Designing a nanobody against the toxin YafO

How do you grip a patch of protein that is partly oily and partly charged? Our site on the bacterial toxin YafO has a loop bearing leucine, tryptophan and proline, flanked by helices with acidic and polar side chains. Covering it means displacing water from both kinds of surface.

Here is the target: MALIVEINPDTRAAFLDPTFKKFPGLEQQLIEEFIYCKEHNATTDTFGSDAVFTFPPYAVDAQLARIHIKLPDEQPWPPRTPDRQKKSNTYLVYAQHLWNPDRYSILAVVTPAHDLMSAANTQLISHFSACAEDFHNR

And here is the starting binder, a nanobody of 116 residues: QVQLQESGGGLVQAGGSLRLSCAASGNLSIIRAIGWYRQAPGKEREFVAGIRRTKTYYADSVKGRFTISRDNAKNTVYLQMNSLKPEDTAVYYCAAVTDSGRPDYWGQGTQVTVSS

Modelled complex:
Amino acid sequence: MALIVEINPDTRAAFLDPTFKKFPGLEQQLIEEFIYCKEHNATTDTFGSDAVFTFPPYAVDAQLARIHIKLPDEQPWPPRTPDRQKKSNTYLVYAQHLWNPDRYSILAVVTPAHDLMSAANTQLISHFSACAEDFHNR
Amino acid sequence: QVQLQESGGGLVQAGGSLRLSCAASGNLSIIRAIGWYRQAPGKEREFVAGIRRTKTYYADSVKGRFTISRDNAKNTVYLQMNSLKPEDTAVYYCAAVTDSGRPDYWGQGTQVTVSS
Repeated sequence: MALIVEINPDTRAAFLDPTFKKFPGLEQQLIEEFIYCKEHNATTDTFGSDAVFTFPPYAVDAQLARIHIKLPDEQPWPPRTPDRQKKSNTYLVYAQHLWNPDRYSILAVVTPAHDLMSAANTQLISHFSACAEDFHNR
Repeated sequence: QVQLQESGGGLVQAGGSLRLSCAASGNLSIIRAIGWYRQAPGKEREFVAGIRRTKTYYADSVKGRFTISRDNAKNTVYLQMNSLKPEDTAVYYCAAVTDSGRPDYWGQGTQVTVSS
């Protein structure tokens, strides 16, 4: 089955469009790279470590996840970088559909991610989790 | 390791009601959620309704008409289908979403036919 990847309609304007306007063509590039990484279970020099959230329980239930990525103004990882070391302070936040596992919703590009999505700062995680739950409902 | 058994399908007139049951057995500890899907002739299978703990999920086409619920004592999930329309005619399947995050286990299906 071919993967179906959307840009989340509820988060697009605030959390994606500013990045897409800064880097023309990035929207299509991110979608293509995302599909490649999911189909091949792989990383690239700009799409790195990929993990589901393990807390808080609300984010786990929403199937919230993130990939460490490199934006066009950041240096790609060197060619021999192990997958688990491909980490950055820029997250691509997404959710896999709970009922249709070939469907994904890209929710945000977040930077500086370590500050904005820390354990002590759950506002974005809560918001993205709510938007992911809306995605699960359609 | 999980077995799902649907029941309650049948023939009903438009505007009528049916209640489907999905009984779960086996290794219940790996089940995160249970959902109903349906497939009409010549169409792809589509999600209908699902339940995870107490949270419920509905496809737009059934919101307000169908209600999903769970009886934990019986390990059974129900789909109450009201105000049935001919376009609800399909084979209805229940499925269990596991720790994989995917609907990995499926029942055999039960036919629902709504006559005009």

All the structures and binding effects here come from computation, not measurement. Numbering runs sequentially along each chain and follows no antibody scheme.

At the start, the binder's A33, Y37, F47, Y57 and V97 surround target W99, while its R52 reaches target D61 and E133. Each mutant is made from the best binder so far, which we'll call the working design.

1. We begin with G35R, in CDR1, the first of the binder's recognition loops. This glycine just grazes target W99. The mutant is predicted to bind far more loosely than the working design. No reliable complex emerges, probably because arginine needs room that the tryptophan occupies.

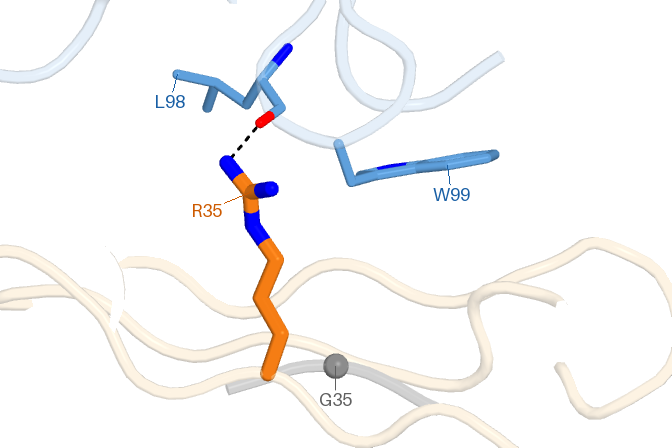
G35R beside target L98 and W99, with the old side chain in gray, the new one in orange and target residues in blue. Dashes in these pictures mark polar contacts in a single prediction; the discussion ignores those that don't recur across predictions.

2. G35V+Y57L changes the same glycine along with a CDR2 tyrosine, which lies against target L98, W99, E133, H136 and N137 and hydrogen-bonds to E133. Predicted recognition of the target is far poorer. The binder can't be placed with confidence, and this pair alone can't separate crowding at one position from lost packing at the other.

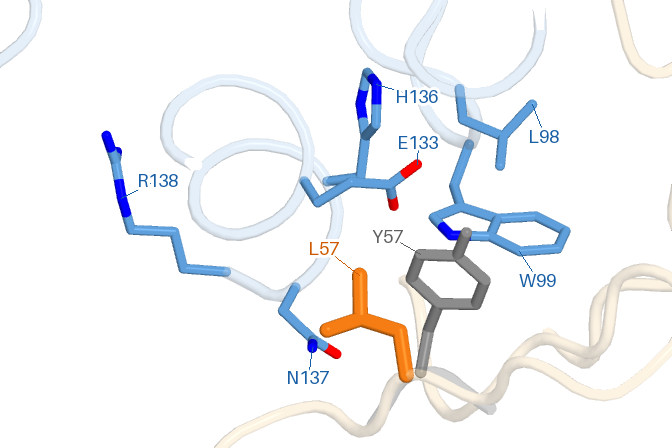
Y57L laid onto the earlier design's pose, with target L98, W99, E133, H136 and N137.

3. Now take A33F, at a CDR1 alanine that rests against target W99. Placed in the working design, it shifts computed binding sharply for the worse. We have no trustworthy structure to inspect, but a phenyl ring plausibly overfills a space suited to a methyl group.

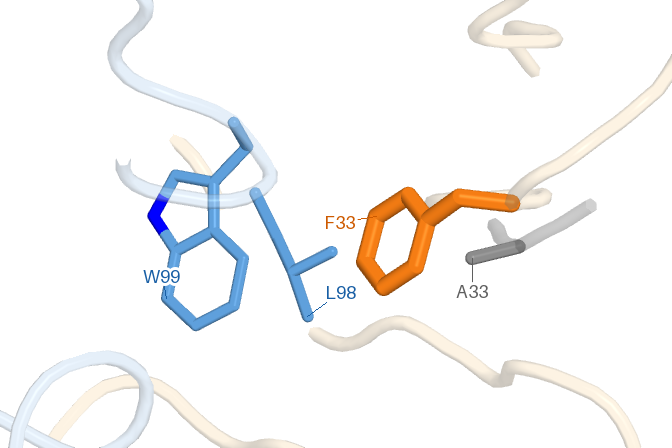
A33F with target L98 and W99.

4. R53G+D99N removes a positive charge from the binder's CDR2 and a negative one from its CDR3. Neither residue has a steady contact with the target. The pair seems to enhance predicted affinity, and this mutant becomes the working design. The new residues make no steady contact either, so direct contacts don't explain the gain, and we can't credit either mutation alone.

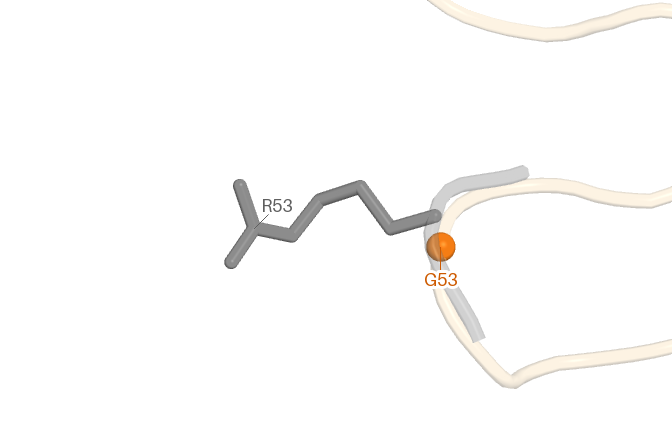
R53G, with no target residue close enough to be drawn.

5. G50V+G101R replaces two binder glycines. G50, in CDR2, brushes target W99, and G101, in CDR3, hydrogen-bonds through its backbone to target Q63. We expect a far looser binder from this prediction. It yields no dependable arrangement of the two proteins. Valine may crowd the tryptophan, or arginine may disturb the loop, or both.

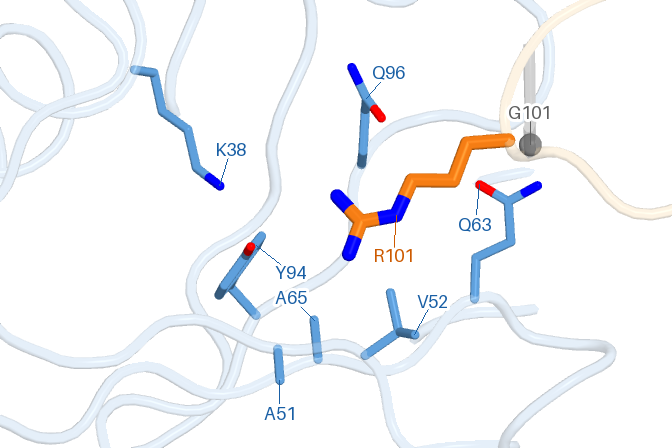
G101R amid target residues including Q63, A65, Y94 and Q96.

6. A33W returns to the alanine that sits against target W99. Modelled recognition is far poorer than in the working design. As with phenylalanine, no convincing complex forms, which suggests that there is no room here for an aromatic ring.

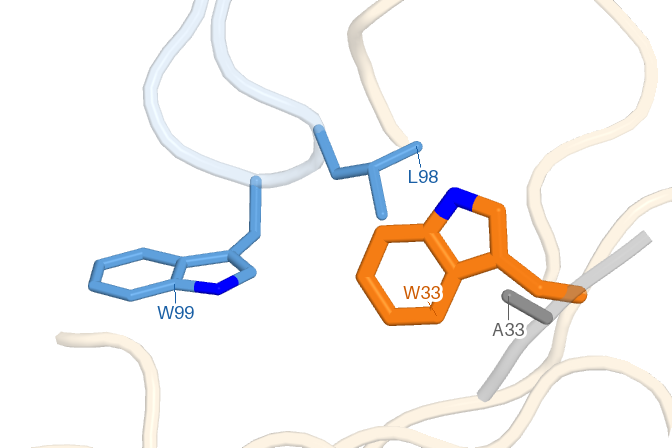
A33W with target L98 and W99.

7. L28I swaps a CDR1 leucine, which has no lasting contact with the target, for its isomer. It leaves predicted binding about where it was, so we keep leucine. Isoleucine also stays out of contact, which is presumably why the change matters so little.

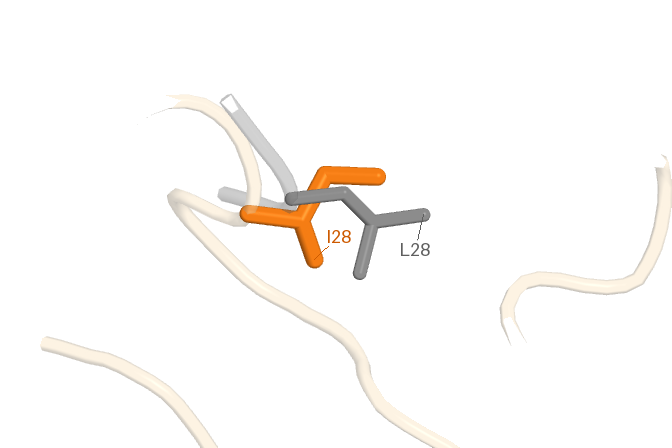
L28I, with no target residue near enough to show.

8. Consider R52K, in CDR2. The arginine leans on target D61, hydrogen-bonds to its backbone and forms a salt bridge with target E133. The mutation seems to leave computed affinity intact, and it isn't carried forward. Lysine keeps those interactions, adds a salt bridge to D61 and touches target L98, which also gains contact with binder V97 and loses it with binder Y57. An added ion pair may earn little here, since charges must shed water to meet.

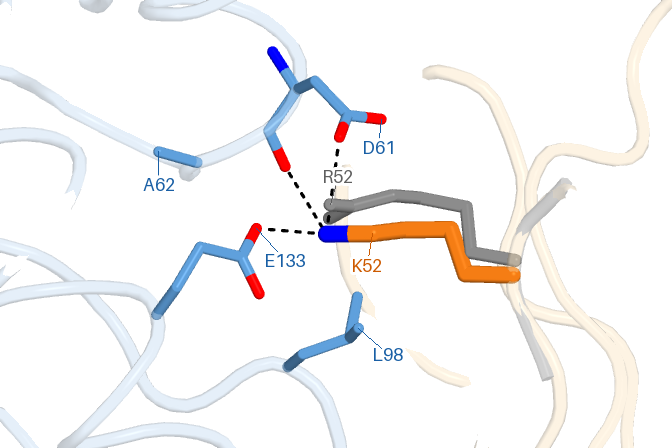
R52K with target D61, A62, L98 and E133.

9. P103V alters a CDR3 proline that nestles against target P101. This binder is predicted to be looser than the working design. Valine only skims target W99, and the neighboring binder residue, R102, loses its own contact with target P101. Proline's rigid ring probably helps hold this stretch of loop in position.

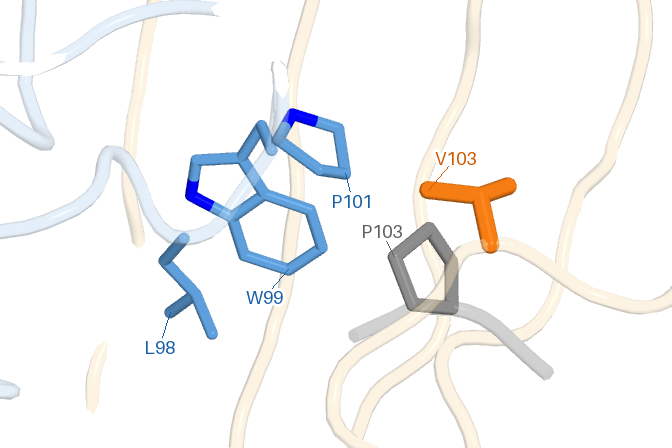
P103V with target L98, W99 and P101.

10. R102W changes that neighbor, whose arginine also lies against target P101. In this mutant, predicted recognition is poorer. The new tryptophan spreads over target W99, N100 and P101, and binder K63 meets target N137. But the binder's V97 leaves target W99, its G101 loses the hydrogen bond to target Q63, and its P103 leaves target P101. The large ring apparently makes its contacts at the expense of the rest of CDR3.

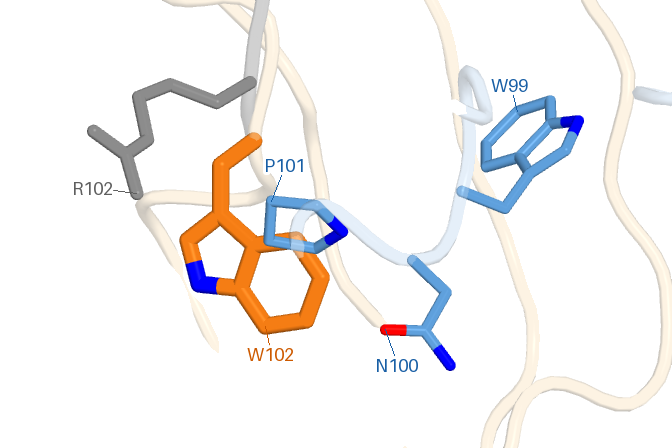
R102W with target W99, N100 and P101.

11. Y58N+R102K changes a CDR2 tyrosine, now only glancing off target N137, and the arginine beside target P101. Together they leave modelled binding roughly where it was, and neither is kept. The asparagine makes a backbone hydrogen bond to target N137, and the lysine preserves the contact with target P101. A slender, flexible side chain seems able to stand in for arginine there.

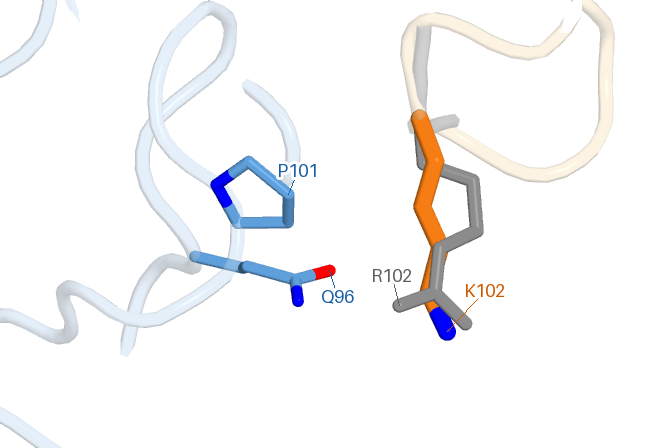
R102K with target Q96 and P101.

12. In S29F+K55T, the CDR1 serine has no steady partner on the target, while the CDR2 lysine forms a salt bridge with target E133. Predicted affinity seems about the same, so the working design stands. Neither new residue holds a contact with the target. The lysine's salt bridge looks dispensable in this setting, perhaps because binder R52 also pairs with E133.

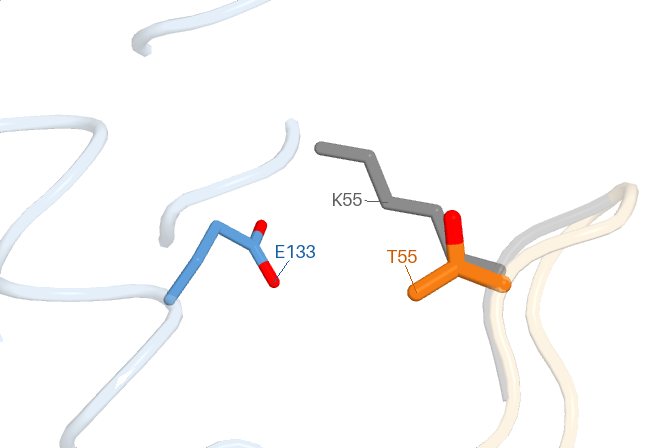
K55T with target E133.

13. R52L puts a hydrocarbon side chain in place of the arginine that engages target D61 and E133. The binder is predicted to be tighter, and it becomes the working design. Leucine gives up the hydrogen bond and the salt bridge, and settles against target D61 and L98. Remember that lysine reached L98 too, with no benefit. The likely advantage is covering that oily surface without paying to bury a charge.

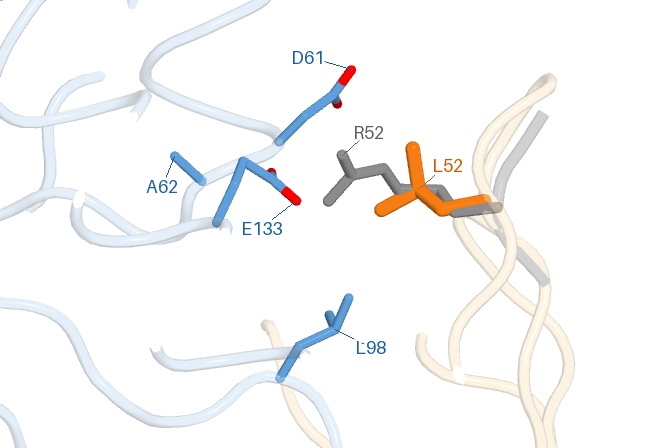
R52L with target D61, A62, L98 and E133.

14. K55Y revisits the lysine paired with target E133. Computed recognition is far poorer than in the working design. Tyrosine finds no steady contact with the target. Why was threonine tolerated earlier? With R52 gone, the lysine may have become essential for balancing the charge on E133. Tyrosine's bulk could also be to blame, since both the substitution and the background differ.

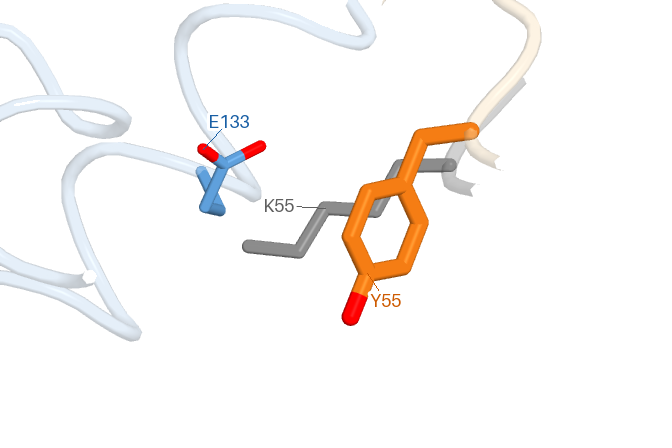
K55Y with target E133.

15. G35S gives a small polar side chain to the glycine at the edge of target W99. It shifts predicted binding strongly in the unfavorable direction. The binder has no well-defined placement, so even serine may be too large, or the backbone may need glycine's freedom.

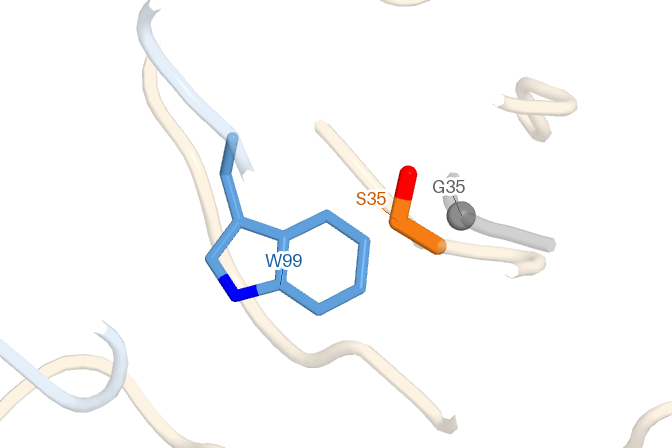
G35S with target W99.

16. G35V puts valine at that same glycine beside target W99, this time with binder Y57 intact. It seems to diminish modelled affinity greatly, and again we get no reliable complex. So valine is damaging even without Y57L. Charged, polar and oily replacements have all fared alike, which points to a problem of space or shape.

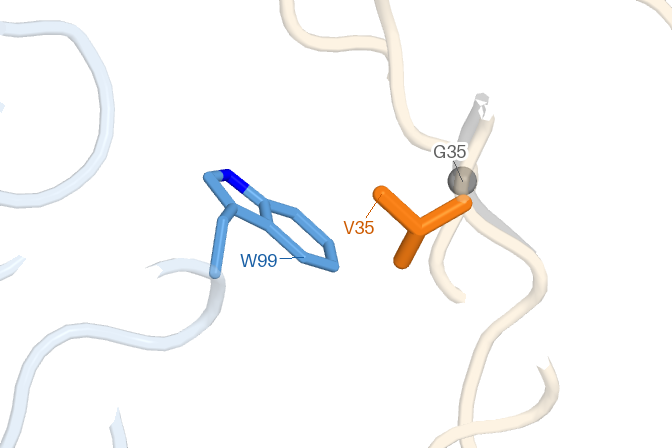
G35V with target W99.

17. Y57F removes the hydroxyl from the tyrosine that hydrogen-bonds to target E133 and lies across target L98, W99, H136 and N137. The mutant is predicted to bind on par with the working design, and we keep tyrosine. Phenylalanine loses the hydrogen bond but retains the packing, while binder K55 gains packing against target E133 and binder V97 against target L98. The ring appears to matter more than its hydroxyl.

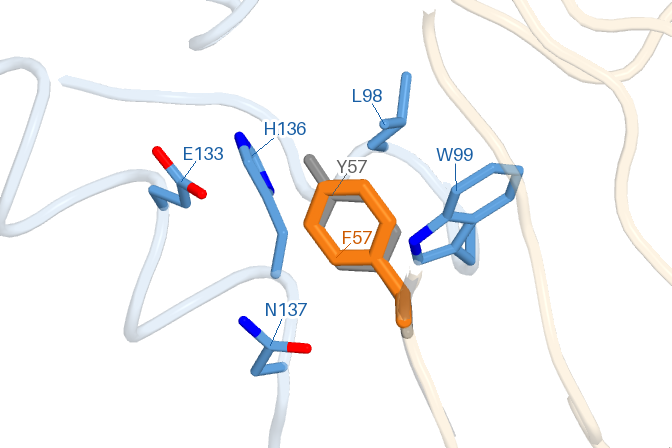
Y57F with target L98, W99, E133, H136 and N137.

18. G50K+L52H changes a glycine that lightly touches target W99 and the leucine resting on target D61 and L98. Predicted recognition is far poorer, with no credible bound structure. Both mutants that enlarge G50 have fared badly, hinting at crowding near the tryptophan, but each carries a second mutation that could be responsible.

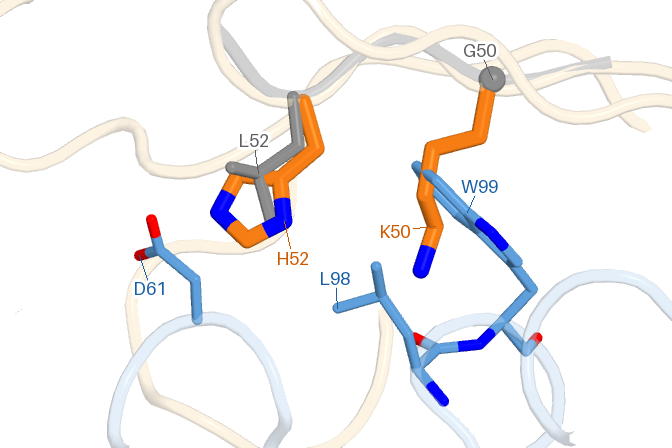
G50K+L52H laid onto the earlier design's pose, with target D61, L98 and W99.

The best design overall is therefore mutant 13, carrying R52L+R53G+D99N. It is predicted to bind far better than the start, and its interface is modelled with confidence.

Here is its sequence: QVQLQESGGGLVQAGGSLRLSCAASGNLSIIRAIGWYRQAPGKEREFVAGILGTKTYYADSVKGRFTISRDNAKNTVYLQMNSLKPEDTAVYYCAAVTNSGRPDYWGQGTQVTVSS

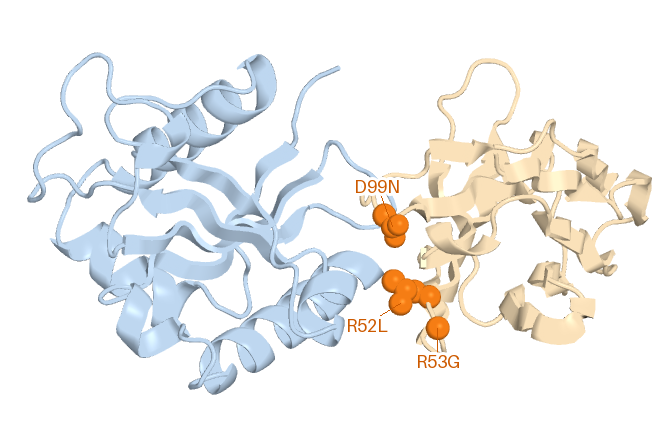
The whole final complex, with the target in pale blue, the binder in pale orange and side chains that differ from the start as orange spheres.

So what does this target want? Above all, the predictions favor a snug pocket for its W99, lined by the binder's A33, Y37, F47, Y57 and V97, with Y37 hydrogen-bonding to the tryptophan's backbone. They favor glycine at binder position 35, a small residue at 33 and, less certainly, glycine at 50. At 57, either tyrosine or phenylalanine serves.

Beside the pocket, they prefer leucine to a positive charge at binder position 52, against target D61 and L98, with K55 retained to pair with target E133. In CDR3 they favor proline at 103 and arginine or lysine at 102, against target P101. The binder's R32 and G101 complete the rim with hydrogen bonds to target Q63, and R32 also reaches the backbone of target V60.

What the predictions disfavor is adding bulk inside the tryptophan pocket, unseating CDR3 for the sake of a larger side chain, and probably leaving target E133 without a positive partner.